Engineer: How does a binder grip an exposed strand where acidic and basic side chains sit side by side, next to a small hydrophobic patch? That is the problem posed by this site on a halobacterial output domain-containing protein from Marivita.

The target is: MSECARTPVETSRCVIEAILRDLSDTYTGLDGGGIASITQDATWKYTVAIAREERLDLITYTVVLHDDGMVEITDRAKSTKSY

The starting nanobody is: QVQLQESGGGSVQAGGSLTLSCAASGYTFSLFAFGWFRQAPGKENEGVAAISSSGGSTTYADSVKGRFTISRDNAKDTVYLRMNSLKPEDTAIYYCASARFRSDDPDDYDYWGQGTQVTVSS

Analyst: The complexes are computer models, so every binding outcome is a prediction rather than a measurement. Numbering runs sequentially along each chain, with no antibody scheme. Each round makes substitutions in the best binder so far, the incumbent.

Engineer: The opening round changes Ser54 to Arg and Phe101 to Glu. In CDR2, Ser54 hydrogen-bonds to the backbone of target Thr74. In CDR3, Phe101 rests against target Thr26, Tyr27, Ile59, Arg76 and Lys78.

Analyst: This scores far below the starting design, with no reliable pose. Burying a carboxylate in a partly hydrophobic patch is probably costly, though Arg54 may contribute.

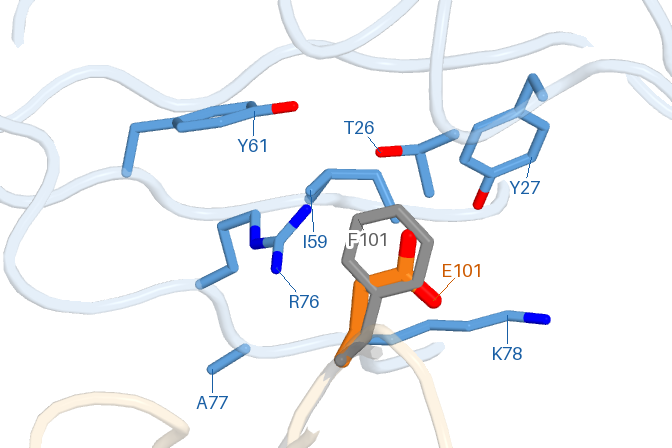
Phe101 to Glu near target Tyr27 and Ile59, with the old side chain gray, the new one orange and target residues blue. Throughout, dashed lines are the polar contacts of just the one model drawn; the text follows the consensus of the predictions, so the two can differ.

Engineer: What about Leu31 to Val and Arg100 to Pro? Leu31, in CDR1, grazes target Arg76, and Arg100 holds a like charge near it.

Analyst: The pair scores below the incumbent. Both new residues make backbone hydrogen bonds to target Arg76, and Pro100 meets Thr26. These contacts don't explain the drop.

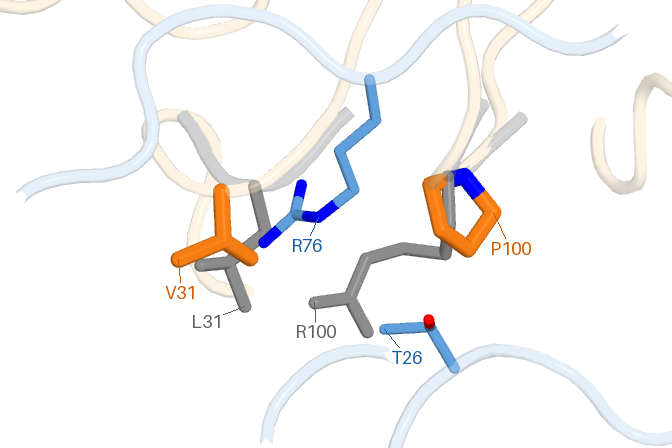
Arg100 to Pro and Leu31 to Val, beside target Thr26 and Arg76.

Engineer: Next come Ser52 to Arg and Arg102 to Lys. Ser52 touches target Asp75. Arg102 salt-bridges that aspartate, touches target Ala77, and pairs backbone to backbone with Arg76 and Lys78.

Analyst: They score far below, and the binder cannot be placed confidently. Arg52 may crowd the strand, or lysine may poorly replace arginine's broad, hydrogen-bonding tip.

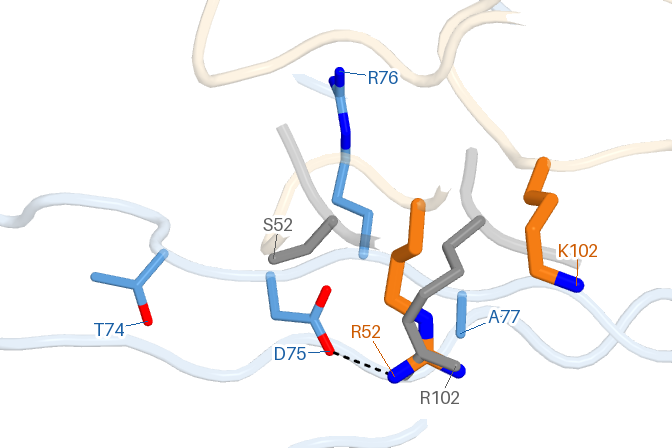
Arg102 to Lys and Ser52 to Arg, around target Asp75.

Engineer: And Ser54 to Gly, Ser57 to Ile and Asp108 to Asn? The serines touch target Thr74 and Asp75 respectively, while Asp108 in CDR3 salt-bridges target Lys78.

Analyst: That scores below the incumbent, without a dependable pose. Losing the hydroxyl at 54 or the charge at 108 could be responsible.

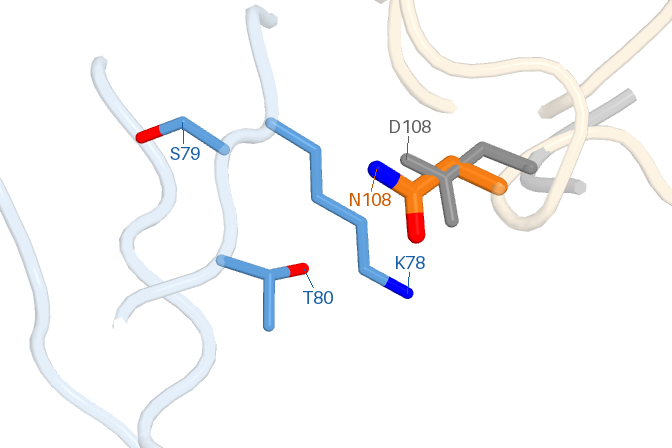
Asp108 to Asn, by target Lys78, Ser79 and Thr80.

Engineer: Take Ser54 to Thr, Gly56 to Arg and Arg100 to Tyr. Ser54 bonds to target Thr74, Gly56 has no lasting contact, and Arg100 sits near target Arg76.

Analyst: This scores above the incumbent and replaces it. Thr54 keeps the hydrogen bond, and Arg56 lies against target Thr74 and salt-bridges Glu72. Tyr100 touches target Thr26, and both it and binder Leu31 gain backbone hydrogen bonds to Arg76. Adding a charge pair while removing a repulsion plausibly helps, though no substitution is isolated.

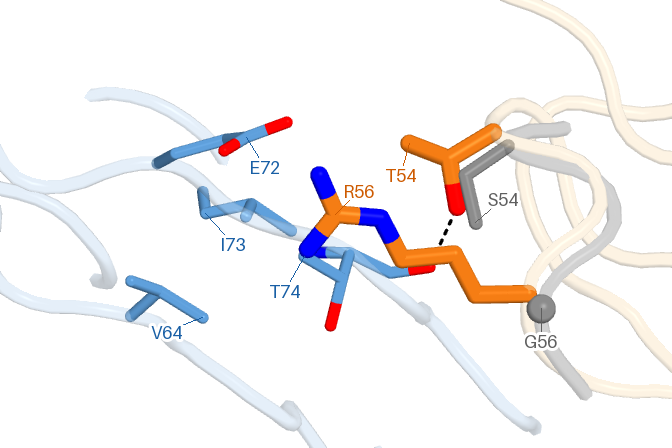
Ser54 to Thr and Gly56 to Arg, near target Glu72 and Thr74.

Engineer: How do Ser52 to Pro and Thr54 to Arg fare? Both old residues now hydrogen-bond to the backbone of target Thr74.

Analyst: They score far below the new incumbent. Both bonds vanish, although Pro52 still touches target Asp75. Arg54 salt-bridges target Glu72 while Arg56 loses that bridge, and Ser57 leaves Asp75. The design seems to give up hydrogen bonds merely to relocate a charge pair.

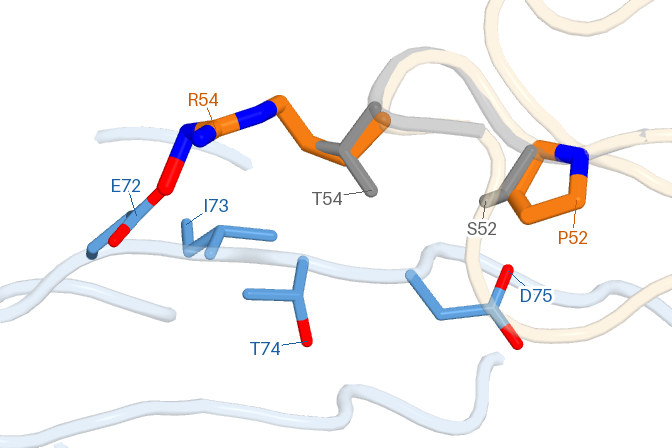
Thr54 to Arg and Ser52 to Pro, along target Glu72 through Asp75.

Engineer: Suppose Arg56 goes to Gly and Tyr100 to Arg. Arg56 contacts target Glu72 and Thr74, and Tyr100 contacts target Thr26 and Arg76.

Analyst: The reversal scores below. Gly56 has no stable partner, Ser57 leaves target Asp75, and Arg100 touches Thr26 but again sits near a like charge. Since Thr54 stays, at least one of Arg56 and Tyr100 appears useful.

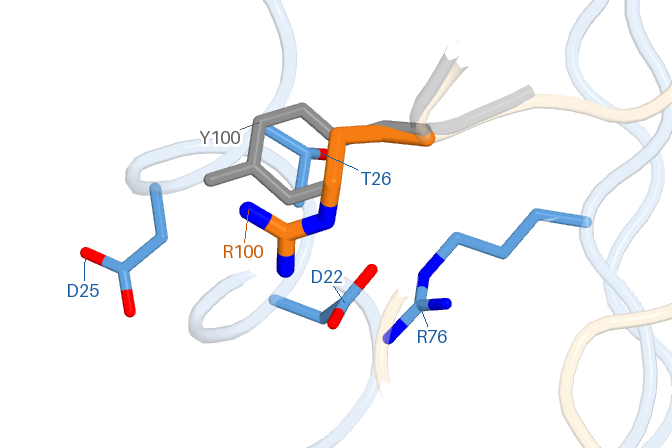
Tyr100 to Arg, near target Thr26 and Arg76.

Engineer: What of Tyr100 to Ser and Phe101 to Leu? Both rings touch target Thr26, and Phe101 also covers the Tyr27 and Ile59 patch.

Analyst: The variant scores far below, with no trustworthy pose. Smaller side chains probably cover this surface less well.

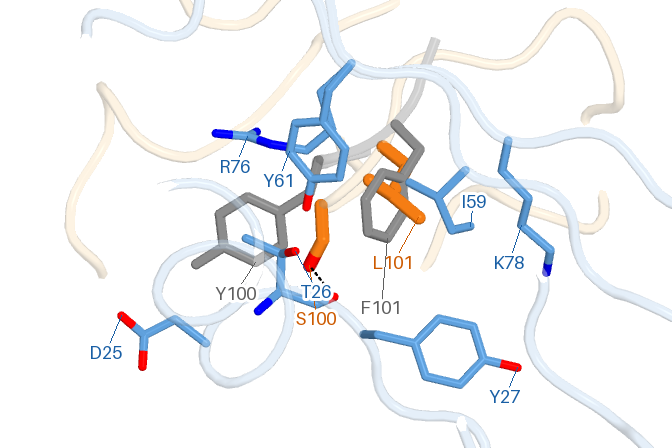
Phe101 to Leu and Tyr100 to Ser, by target Thr26, Tyr27 and Ile59.

Engineer: Now Leu31 to Asn, Arg102 to Lys and Asp108 to Tyr. Leu31 has its backbone bond to target Arg76, and the others salt-bridge target Asp75 and Lys78.

Analyst: Together they score far below the incumbent, and the pose is uncertain. Disturbing both salt bridges is a possible cause.

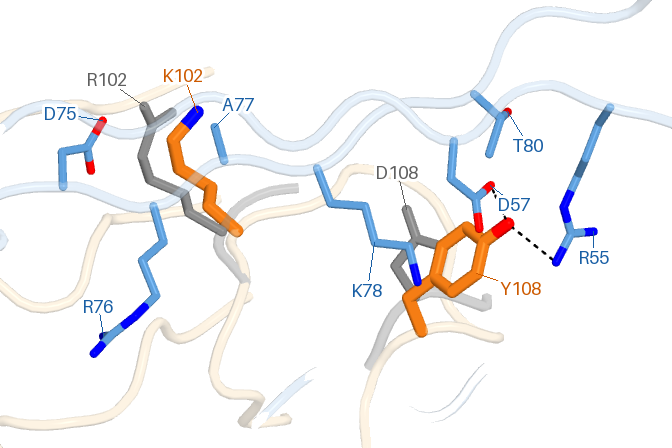
Arg102 to Lys and Asp108 to Tyr, near target Asp75 and Lys78.

Engineer: Then Ser57 to Ile and Ala99 to Ser? Ser57 touches target Asp75, while Ala99 in CDR3 has no persistent contact.

Analyst: This scores above, and both substitutions carry forward. Ile57 still touches Asp75, Ser99 gains no steady partner, and Tyr100 loses its backbone bond to target Arg76. The contacts leave the gain unexplained.

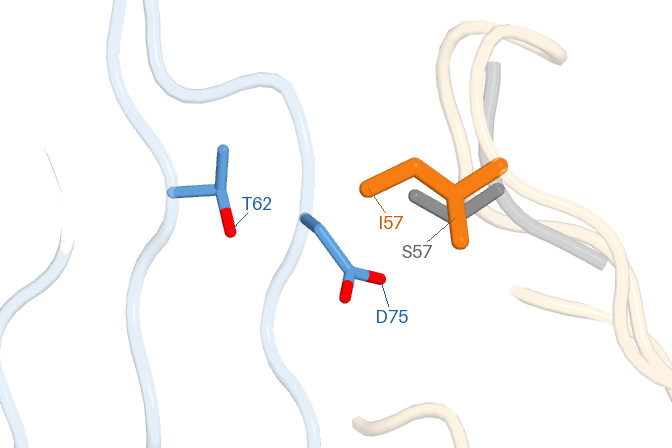
Ser57 to Ile, beside target Thr62 and Asp75.

Engineer: Consider Ser52 to Asp and Arg56 to Lys. Ser52 bonds to target Thr74 and touches Asp75, and Arg56 pairs with target Glu72.

Analyst: The result scores far below the incumbent. Asp52 puts negative charge beside Asp75, Lys56 holds no steady contact, Thr54 leaves target Thr74, and Leu31 loses its backbone bond. Repulsion and lysine's shorter reach may together loosen CDR2.

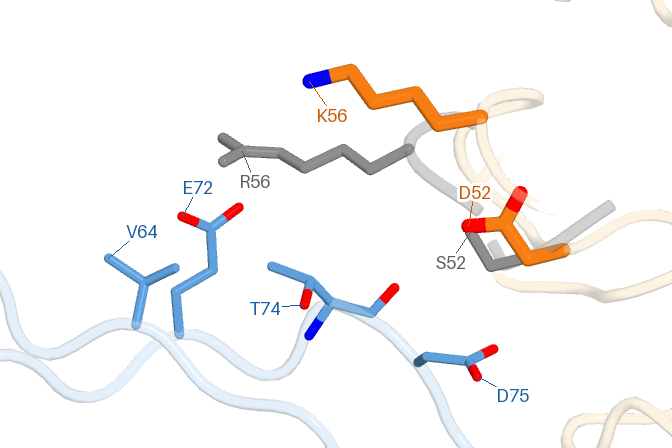
Ser52 to Asp and Arg56 to Lys, near target Glu72 and Asp75.

Engineer: What follows from Leu31 to Val, Ile57 to Val and Asp108 to Leu? Their target partners are Arg76, Asp75 and Lys78 respectively.

Analyst: That scores about level, so the incumbent stays. The valines preserve those contacts, Leu108 lies along target Lys78, Ser79 and Thr80, and Tyr100 regains its backbone bond. These additions may offset the missing salt bridge.

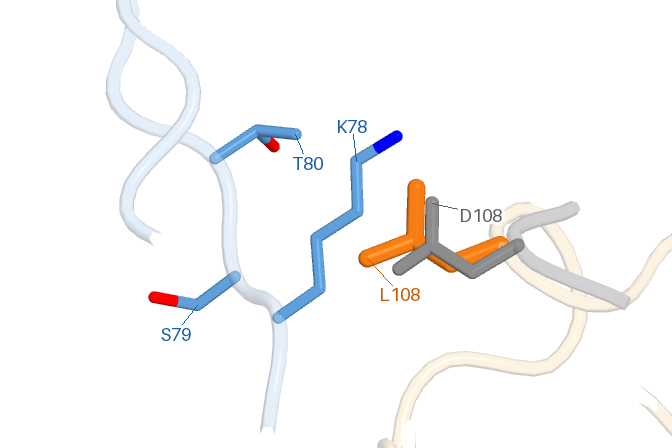
Asp108 to Leu, along target Lys78, Ser79 and Thr80.

Engineer: And Leu31 to Gly with Phe101 to Leu? Leu31 bonds to target Arg76, and Phe101 spans the hydrophobic patch.

Analyst: They score far below. Gly31 only brushes Arg76, and Leu101 keeps target Ile59, Arg76 and Lys78 but loses Thr26 and Tyr27. Leucine seems too small to span the patch, and glycine may slacken CDR1.

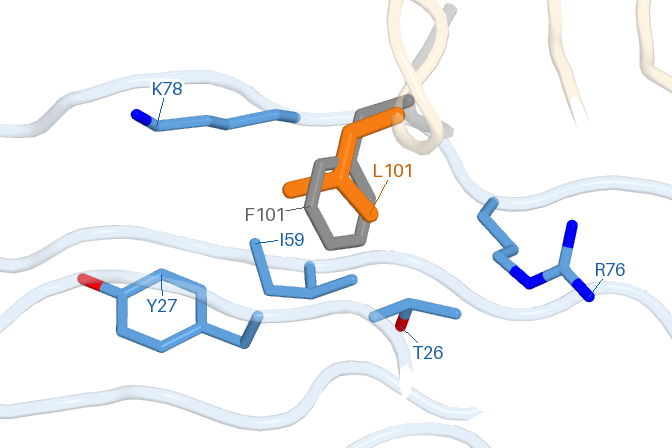
Phe101 to Leu, by target Thr26, Tyr27 and Ile59.

Engineer: Another round has Tyr100 to Leu, Arg102 to Ile and Asp108 to Gln. Tyr100 touches target Thr26, and the charged residues pair with target Asp75 and Lys78.

Analyst: It scores far below the incumbent and yields no convincing pose. Neither salt bridge can form. Since Asp108 is replaceable in one combination, losing Arg102 is the likelier cause.

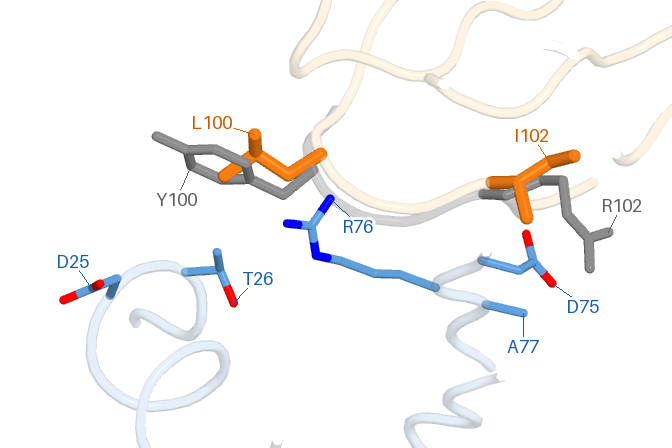
Arg102 to Ile and Tyr100 to Leu, near target Asp75 and Thr26.

Engineer: How about Arg56 to Phe, Tyr100 to Lys and Phe101 to Met? The old residues meet target Glu72, Thr26 and the hydrophobic patch respectively.

Analyst: This set scores far below. Met101 keeps the ring's partners, but Phe56 has no stable contact, Lys100 only skims target Thr26 and Arg76, and binder Leu31 and Ser52 lose their hydrogen bonds. The lost salt bridge and renewed positive charge near Arg76 may both hurt.

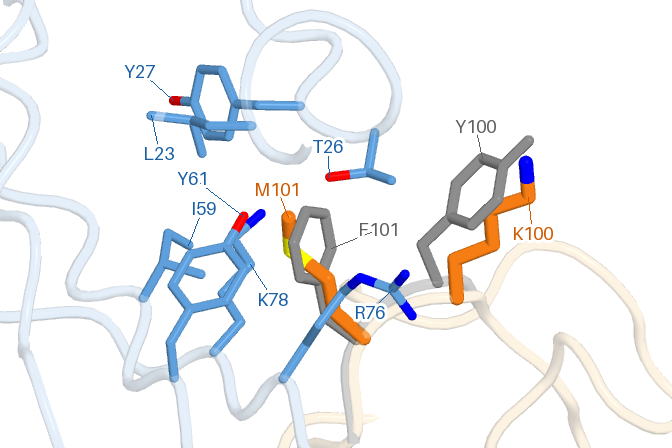
Phe101 to Met and Tyr100 to Lys, by target Thr26, Ile59 and Arg76.

Engineer: Next are Phe34 to Met and Ile57 to Ser. Phe34 in CDR1 has no regular target contact, and Ile57 touches target Asp75.

Analyst: The pair scores above and becomes the incumbent. Ser57 keeps that contact, and Met34 makes no steady one. Met34 might alter how the binder supports its loops, but the contacts offer no explanation.

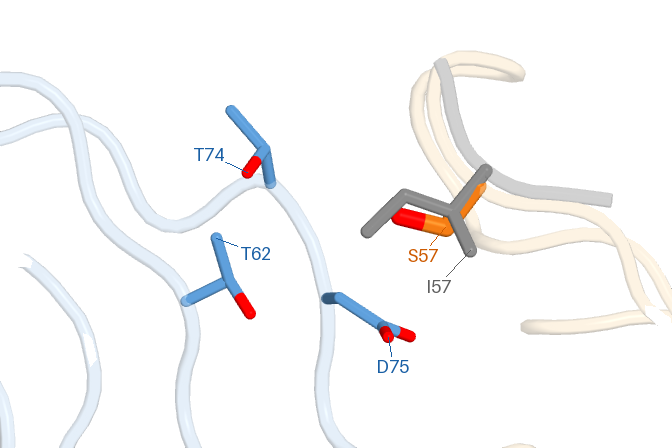
Ile57 to Ser, beside target Thr62, Thr74 and Asp75.

Engineer: What about Ser57 to Thr and Phe101 to Ile? Ser57 rests on target Asp75, and Phe101 on the patch around target Ile59.

Analyst: They score below the incumbent. Both keep their partners, and Ile101 adds target Ala77. A branched side chain may fit less snugly than a flat ring, though the contacts don't show why.

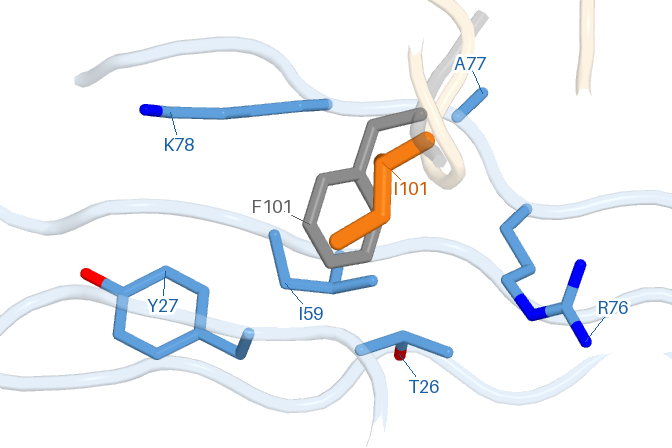
Phe101 to Ile, near target Tyr27, Ile59 and Ala77.

Engineer: Take Leu31 to Asp and Phe101 to Glu. Both old residues contact target Arg76, with Phe101 also reaching Lys78 and the hydrophobic patch.

Analyst: This scores far below, with no reliable placement. The nearby positive charges probably cannot repay the cost of stripping water from the acids.

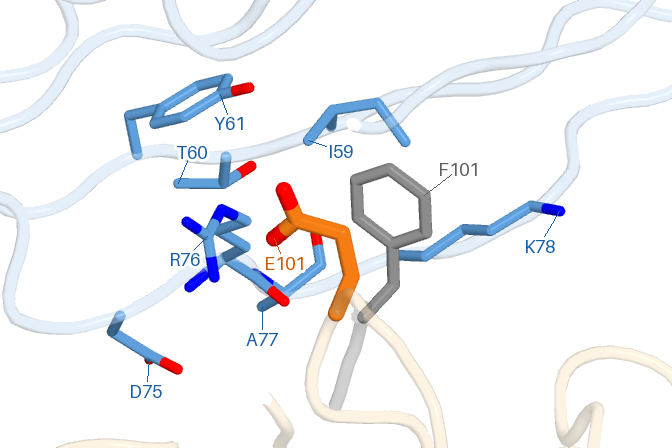
Phe101 to Glu, laid onto the earlier design's pose, near target Ile59, Arg76 and Lys78.

Engineer: And Thr54 to Ser, Phe101 to Leu and Arg102 to His? Thr54 bonds to target Thr74, Phe101 covers the patch, and Arg102 salt-bridges target Asp75.

Analyst: The combination scores far below, and its pose is unresolved. Shorter, mostly neutral histidine probably cannot maintain the bridge, while leucine offers less surface.

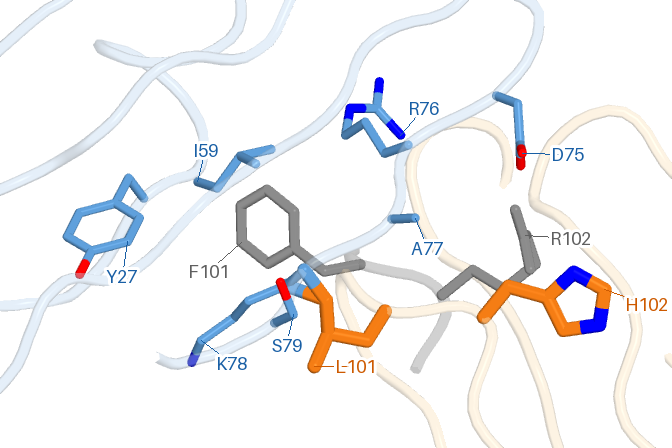
Phe101 to Leu and Arg102 to His, by target Tyr27, Ile59 and Asp75.

Engineer: Which design is best overall?

Analyst: The incumbent carrying Phe34 to Met, Ser54 to Thr, Gly56 to Arg, Ala99 to Ser and Arg100 to Tyr. It scores far above the start, with a confidently predicted interface.

Its sequence is: QVQLQESGGGSVQAGGSLTLSCAASGYTFSLFAMGWFRQAPGKENEGVAAISSTGRSTTYADSVKGRFTISRDNAKDTVYLRMNSLKPEDTAIYYCASSYFRSDDPDDYDYWGQGTQVTVSS

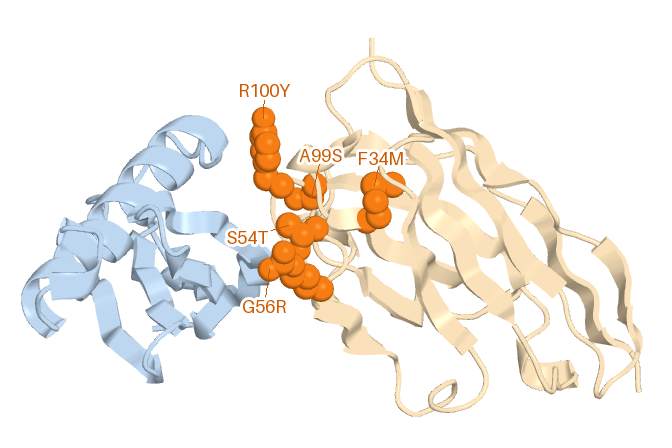
The final complex, with the target pale blue, the binder pale orange and side chains that differ from the start as orange spheres.

Engineer: So what does this target want from a binder?

Analyst: The predictions favor hydrogen bonds along its exposed strand, supported by matched side chains. In CDR3, that means aromatic Phe101 across target Thr26, Tyr27 and Ile59, and Arg102 pairing with target Asp75 while its backbone joins the strand. Tyrosine is favored at binder position 100, and 108 accepts aspartate or, in one combination, leucine against target Lys78. In CDR2, they favor small hydroxyl residues at 52 and 54 for the backbone of target Thr74, with Arg56 reaching target Glu72. Binder Leu31 adds a backbone bond to target Arg76.

The predictions disfavor designs that replace Phe101 or Arg102, put arginine at 52 or 54, place acid or proline at 52, or bring positive charge to 100. Because the substitutions come in groups, each single-position preference remains an inference.